# Editing an antibody against a TraR/DksA family regulator

The target is a TraR/DksA family transcriptional regulator from Pseudonocardia.

Target sequence: MPVTTHRPPPQRPGRRPGRRPGRREPDPPQLAGLRAALQAERRFRVEQLAVPPSAAVDPDGTALAEVRAAVLDGARRALTDIDDALAAMRQGRYTRCRGCAGPIPWVLLQAIPRTRLCPACQATAVDDAR

Starting heavy (HC) and light (LC) variable domains, each numbered sequentially: VH: QVQLVQSGAEVKKPGSSVKVSCKASGYTFTSYSMHWVRQAPGQGLEWIGYIFPLIGWIEYNQKFKDKATITADESTNTAYMELSSLRSEDTAVYYCARAGEGLGYWGQGTLVTVSS VL: DIQMTQSPSTLSASVGDRVTITCSASSSVNRVHWYQQKPGKAPKLLIYTTSKLYSGVPARFSGSGSGTEFTLTISSLQPDDFATYYCHQHSPSSFTFGQGTKVEVK

Folding the sequences together gives this model.
Amino acid sequence: MPVTTHRPPPQRPGRRPGRRPGRREPDPPQLAGLRAALQAERRFRVEQLAVPPSAAVDPDGTALAEVRAAVLDGARRALTDIDDALAAMRQGRYTRCRGCAGPIPWVLLQAIPRTRLCPACQATAVDDAR
Amino acid sequence: QVQLVQSGAEVKKPGSSVKVSCKASGYTFTSYSMHWVRQAPGQGLEWIGYIFPLIGWIEYNQKFKDKATITADESTNTAYMELSSLRSEDTAVYYCARAGEGLGYWGQGTLVTVSS
Amino acid sequence: DIQMTQSPSTLSASVGDRVTITCSASSSVNRVHWYQQKPGKAPKLLIYTTSKLYSGVPARFSGSGSGTEFTLTISSLQPDDFATYYCHQHSPSSFTFGQGTKVEVK
């Protein structure tokens, strides 16, 4: 009988039971990059909210006010998500969906670093603000 | 203000295909996943799958992966579900529903009738 | 796949009754959503995330539970509440509804 040396196969994280294509955990450098992206977006949203109302006024003021209100609403929702995402990073829960507790795919975190929801649960961040 | 308006009822023969549309308005289409749910006459709700348009992420209930094809057109804010190789058991009302924590907004439903 | 079993399947009740519907999961789930459906209409979300009341839903509706056992309660049934109710769970690779509970006039 030939002597067979057996060594354990390398661990392959992409073939674990229950994993789907495009679902992997970010490593520490990837998390640092996402944190930096969140911090940059946070600065942008804070600046967006600090802009004073425009002096330009139409006679009704309705159309410009509605656009401005929508922009500020979006910025506030984004800030809520960003702050929750940064907190989730500190608490080790960044890759877990707030909606179902399942994993948030890496490809989604790359596209929307502030998301707290997996693709199935995707909704605006402020539906249920606390 | 959020509205999901589906295409009209369809009567189909066995073996054919049907494509149901769901036109969304009143929100940013790419920021929400769209789910498809069916209800056969006198039966409960059955999940088919969803699409998240921003990144083209699609998942199917395993039961439907060879039956349904879910797509979206971002330029028209419209989600689609195509059913192939129709059988009489596919007779149902088909709903689109926008994701969230729960399915908060539903289309009016599309009756697909498959009869010889 | 996680099975959701509702109890009872049908419930006869009178206006003013306290109605309780249960939903049992075949394995632990984090949250359950509840929907109301009337004949010929799309479902309406009532309760999301187990216990949160959806916008515009009357305060007589409430939800509770954890793990494998969840309940929907109507504290004082109104004529508008005769309908079919569904529980719903989402977990990775599993999106399932209960079979429904029809609440009908006694």

All structures and outcomes here are computed, and none has been measured.

## The heavy chain around target P119 and A120

HC Y50 rests on target P119 and A120, hydrogen-bonding to the A120 backbone. HC F52 covers target L108, I112, P119 and Q122, and HC L54 meets I112. What does HC Y50G/F52W/L54Y do?

Prediction: Affinity is expected to fall sharply. The variant cannot be placed reliably on the target. Glycine may leave a cavity while the larger rings crowd their neighbours.

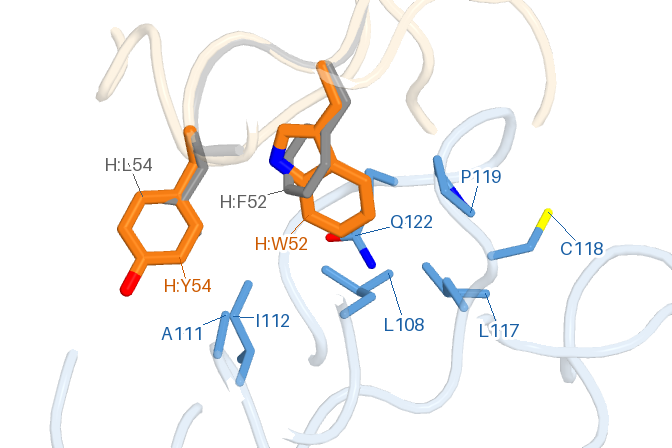
HC F52W/L54Y laid onto the earlier pose near target L108, I112 and P119, with old side chains gray, new ones orange and target residues blue. Dashes in these pictures mark polar contacts in a single prediction; the text counts only contacts that most of the models share.

HC H35 touches target A120 and hydrogen-bonds to its backbone. How does HC H35L/F52V/L54E fare, changing it along with both contacts to target I112?

Prediction: It ranks far worse, with no dependable binding geometry. Leucine cannot supply histidine's hydrogen bond, and valine and glutamate probably cover the nonpolar patch poorly.

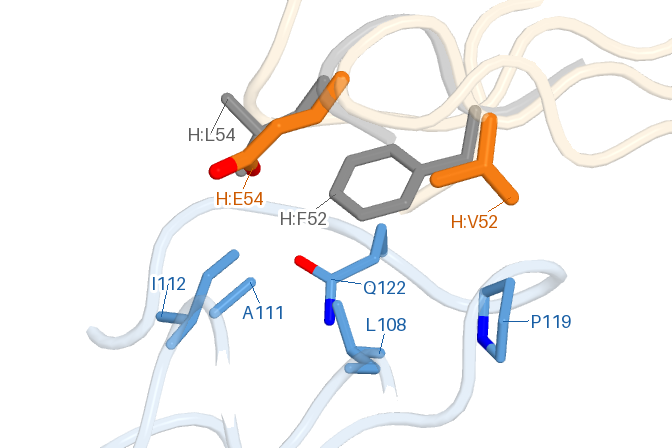
HC F52V/L54E laid onto the earlier pose near target L108, I112 and P119.

HC Y32 lies against target A123 and T124, hydrogen-bonding to the latter. HC S33 bonds to the target P119 backbone, while framework residue LC Y48 has no steady contact. What follows from HC Y32D/S33Q with LC Y48R?

Prediction: The edits are expected to hurt, and the pose is uncertain. Aspartate gives up the ring's surface, and glutamine may be too long for serine's place.

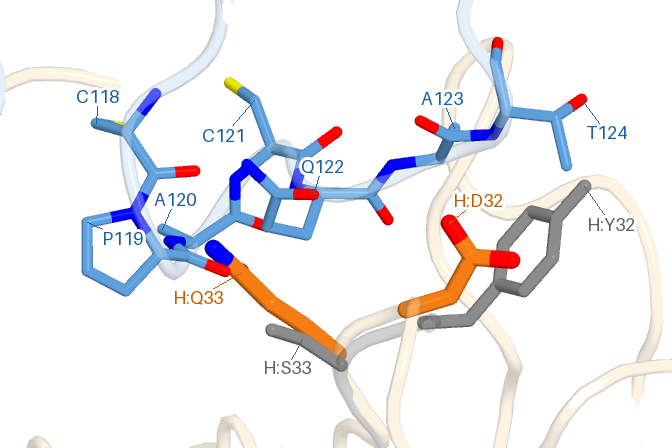
HC Y32D/S33Q laid onto the earlier pose near target P119, A123 and T124.

HC S31 only grazes target Q122 and A123. What if it changes alongside the contacts to target P119 and I112, in HC S31H/S33T/L54A?

Prediction: Predicted affinity falls, and no clear pose emerges. Threonine keeps a hydroxyl, but its extra methyl may not fit, and alanine has less reach toward target I112.

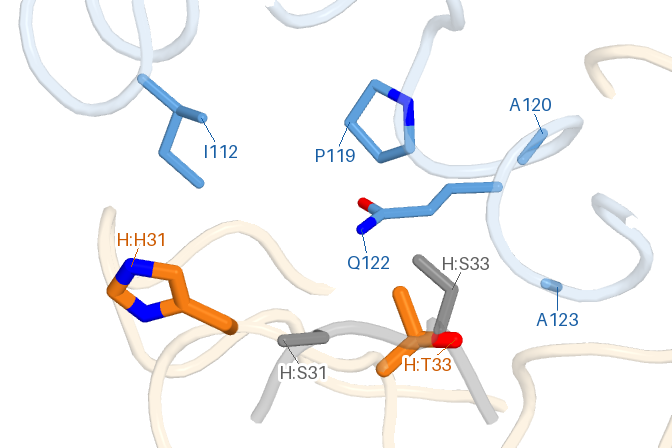
HC S31H/S33T near target I112, P119, Q122 and A123.

LC R31 touches target G99 and hydrogen-bonds to the backbones of R98 and G99. How does LC R31E fare with HC S33M/Y50V, at the contacts to target P119 and A120?

Prediction: This is expected to reduce affinity greatly, and the placement is unreliable. All three side chains lose their hydrogen-bond donors, which may leave target backbone carbonyls without partners.

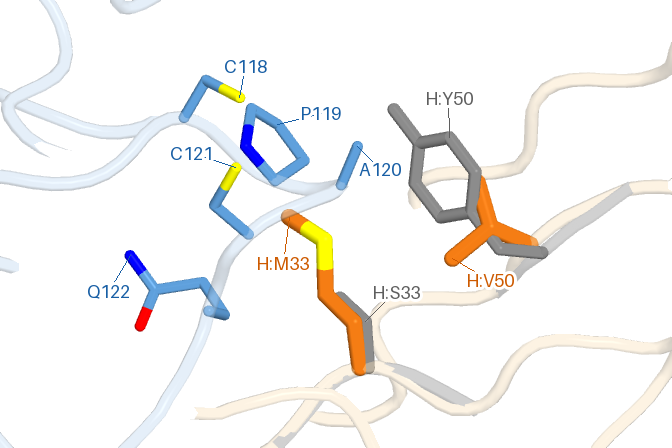
HC S33M/Y50V laid onto the earlier pose near target P119 and A120.

What about HC S31N/S33N/L54K, which puts amides beside target Q122 and P119 and a charge beside I112?

Prediction: The variant ranks worse and finds no settled pose. Every replacement tried at HC S33 is larger than serine, which suggests limited room, though other edits always accompany it.

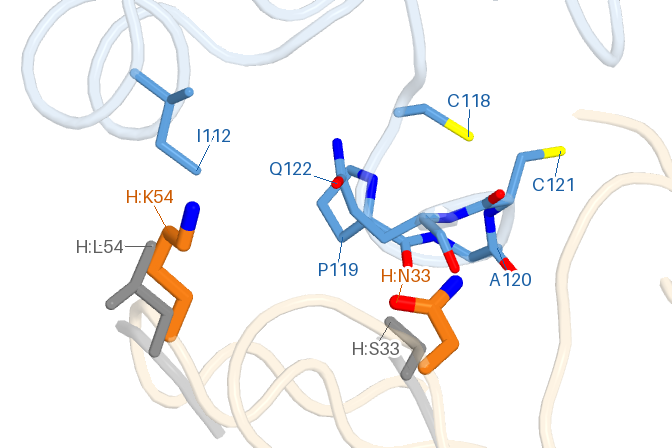
HC S33N/L54K laid onto the earlier pose near target I112 and P119.

## The rim and the third loops

HC E101 forms a salt bridge with target R98, HC G56 has no steady contact, and HC S31 skims target Q122 and A123. What does HC S31R/G56D/E101L do?

Prediction: It is expected to enhance affinity and becomes the incumbent, with all three edits carried forward. In a shifted pose, HC R31 brushes target I112 and Q122 through T124, HC L101 grazes G99 and L117, and HC D56 has no steady partner. HC Y32 gains a hydrogen bond to target D127 but loses its bond to the T124 backbone, and LC N30 loses its bond to the C100 backbone. The salt bridge appears dispensable, but these contacts do not clearly explain the gain.

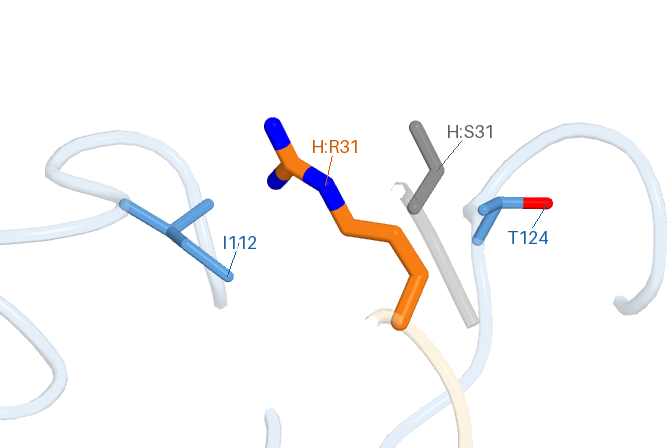
HC S31R near target I112 and T124.

LC Y54 lightly touches target R130, LC P92 sits against G102 and P103, and LC S93 has no steady partner. How does LC Y54D/P92D/S93N compare?

Prediction: Predicted affinity falls. LC D54 forms a salt bridge with target R130, LC D92 keeps only P103, and LC N93 reaches V3. The pose shifts, adding contacts along target G99 to A101 but taking HC F52 and I55 off target L108. That lost nonpolar packing may outweigh the additions.

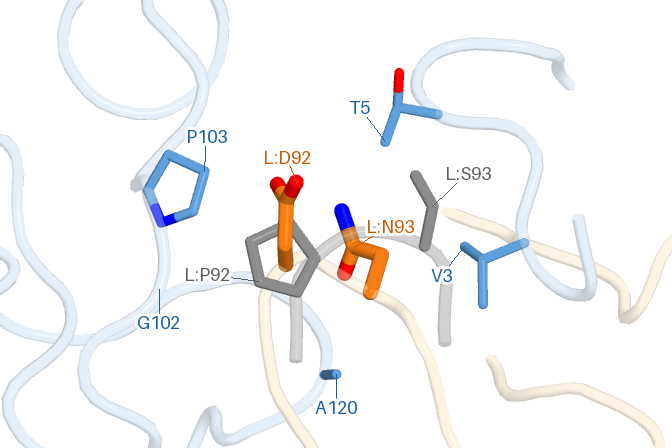
LC P92D/S93N near target V3, G102 and P103, with the old binder laid onto the new pose.

HC G100 skims target C121 through A123, LC S55 skims R130, and LC S91 skims C100. What comes of HC G100Y with LC S55D/S91V?

Prediction: It ranks far worse. HC Y100 only brushes target Q122 and D127, and neither LC replacement holds a contact. The binder moves, breaking the HC Y32 bond to target D127 and the backbone bond between HC S33 and target Q122. A side chain at HC 100 may push the partners apart.

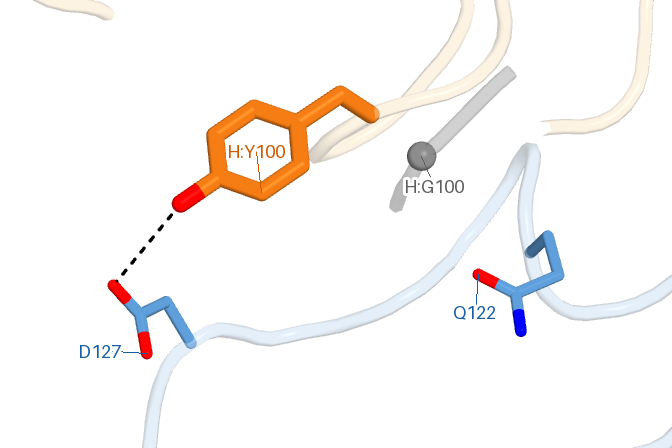
HC G100Y near target Q122 and D127, with the old binder laid onto the new pose.

## The pocket for target A120

LC F95 and HC Y50 both press against target A120, while HC D56 has no steady partner. What is the effect of HC Y50D/D56V with LC F95K?

Prediction: The edits are expected to hurt badly, leaving no trustworthy pose. Replacing two rings with charges probably dismantles the pocket around alanine's methyl group.

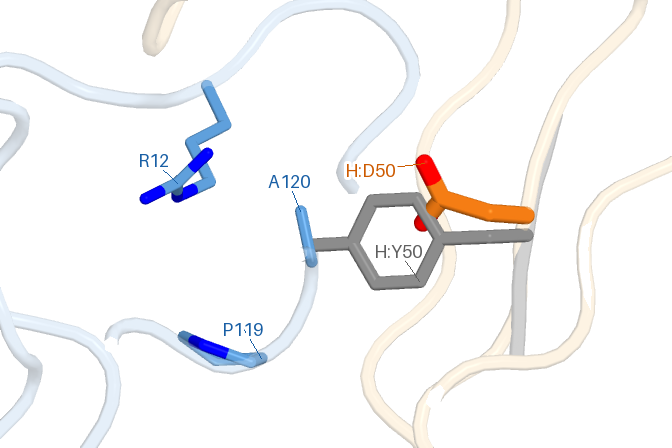
HC Y50D laid onto the earlier pose near target R12, P119 and A120.

HC H35 bonds to target A120, HC F52 now covers L108, P119 and Q122, and HC G100 lies near C121. How does HC H35V/F52W/G100S fare?

Prediction: Predicted affinity falls steeply, and the pose is again uncertain. Like leucine, valine cannot make the HC H35 hydrogen bond, and the two enlarged residues may add crowding.

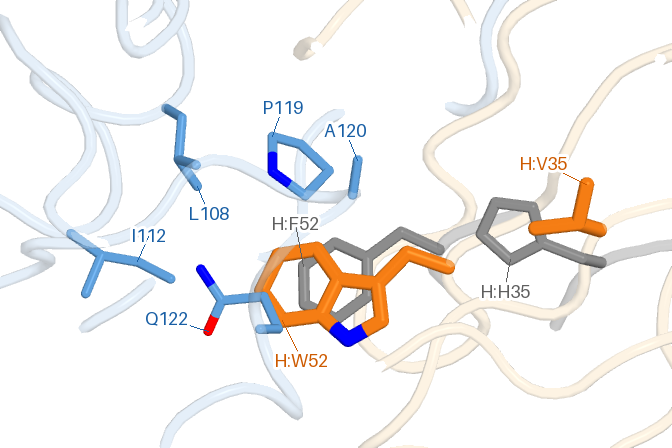
HC H35V/F52W near target L108, P119 and A120.

## The flanks at target G99 and L108

HC W57 lies against target R23, P105, V107 and P119. LC N30 grazes target A101, while LC R31 touches G99 and bonds to the R98 backbone. What does HC W57Y with LC N30F/R31N do?

Prediction: This is expected to help, and all three edits join the incumbent. The pose shifts: HC Y57 keeps target P105, V107 and P119 and trades R23 for G22, while HC I55 gains V107. LC F30 spreads over target G99, C100 and A101, and LC N31 bonds to the G99 backbone. A flat ring plausibly suits this loop of small residues, though no edit is tested alone.

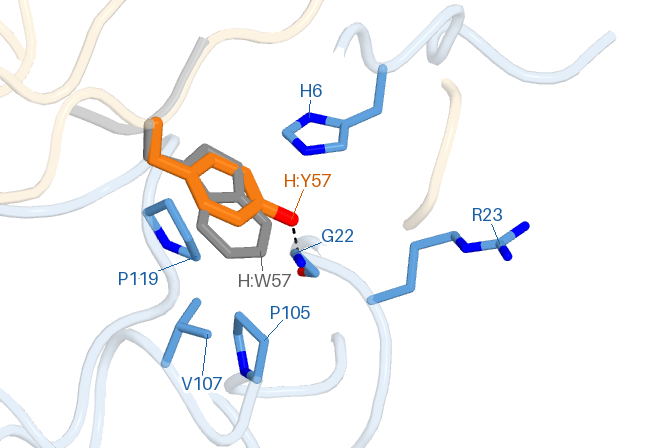
HC W57Y near target G22, P105, V107 and P119, with the old binder laid onto the new pose.

HC L54 meets target I112, HC D56 now rests against R12, and LC S93 has no steady contact. What about HC L54F/D56N with LC S93I?

Prediction: It ranks about the same, so the incumbent stays. In a shifted pose, HC F54 covers target A111 and I112, HC N56 grazes R20, and LC I93 grazes R23. The added nonpolar contact may offset losing target R12, or neither may matter much.

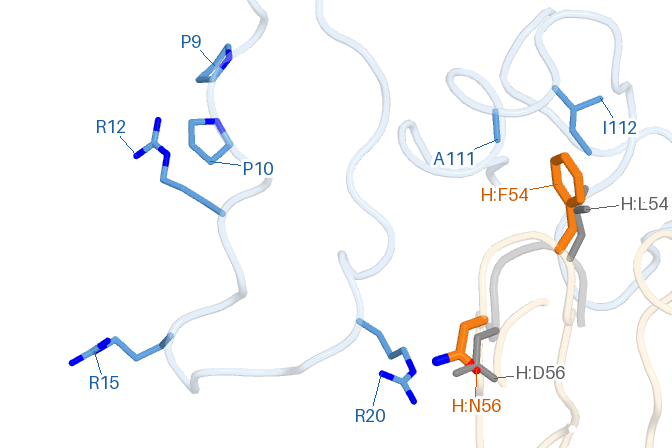
HC L54F/D56N near target R12, R20, A111 and I112.

HC F52 now contacts target L108, I112 and Q122, HC L101 sits on G99, and LC S93 remains free. How does HC F52L/L101A with LC S93P compare?

Prediction: It is expected to reduce affinity greatly. HC L52 touches target L108 and P119, HC A101 skims C121 and Q122, and LC P93 holds no contact. As the pose shifts, LC P92 gains target C100, but HC S33, H35 and Y50 lose hydrogen bonds to the target backbone at Q122 and A120. The smaller side chains may no longer hold that segment in register.

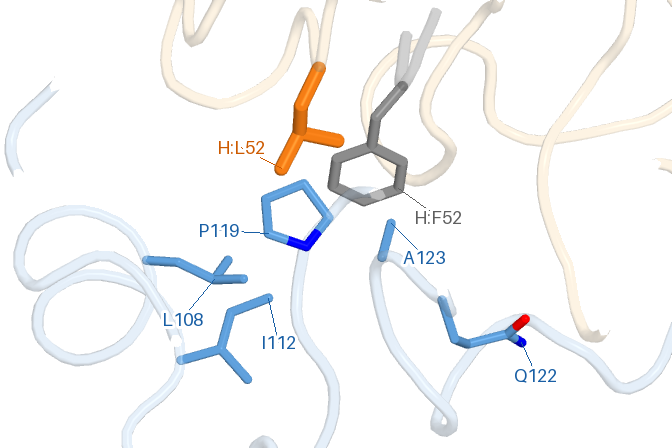
HC F52L near target L108, I112, P119 and Q122.

## The whole interface

The best design carries HC S31R/G56D/W57Y/E101L and LC N30F/R31N. It ranks far better than the start, and its predicted interface is moderately confident.

Final sequences: VH: QVQLVQSGAEVKKPGSSVKVSCKASGYTFTRYSMHWVRQAPGQGLEWIGYIFPLIDYIEYNQKFKDKATITADESTNTAYMELSSLRSEDTAVYYCARAGLGLGYWGQGTLVTVSS VL: DIQMTQSPSTLSASVGDRVTITCSASSSVFNVHWYQQKPGKAPKLLIYTTSKLYSGVPARFSGSGSGTEFTLTISSLQPDDFATYYCHQHSPSSFTFGQGTKVEVK

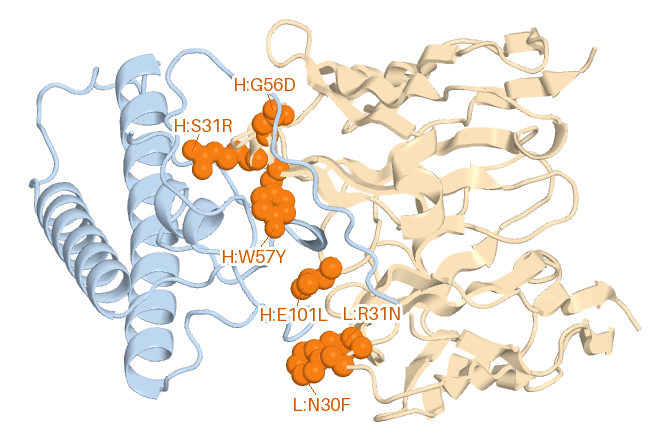
The final complex, with the target pale blue, the binder pale orange and side chains that differ from the start as orange spheres.

The predictions favor keeping the grip on the target backbone from P119 to Q122: a small serine at HC 33, and hydrogen-bonding rings at HC H35 and Y50. They also favor phenylalanine at HC 52, with nonpolar HC L54 and I55 and aromatic HC Y57, over target P105, V107, L108 and I112. Every variant that changes HC 33, 35, 50, 52 or 100 ranks worse, although always with other edits present.

The predicted gains come around this core, with HC R31 along target T124 and V126, HC D56 beside R12, and HC L101, LC F30 and LC N31 on the G99 loop. The predictions argue against charges in the pocket for target A120, replacing the glycine at HC 100, and gaining a peripheral salt bridge at the cost of packing against target L108.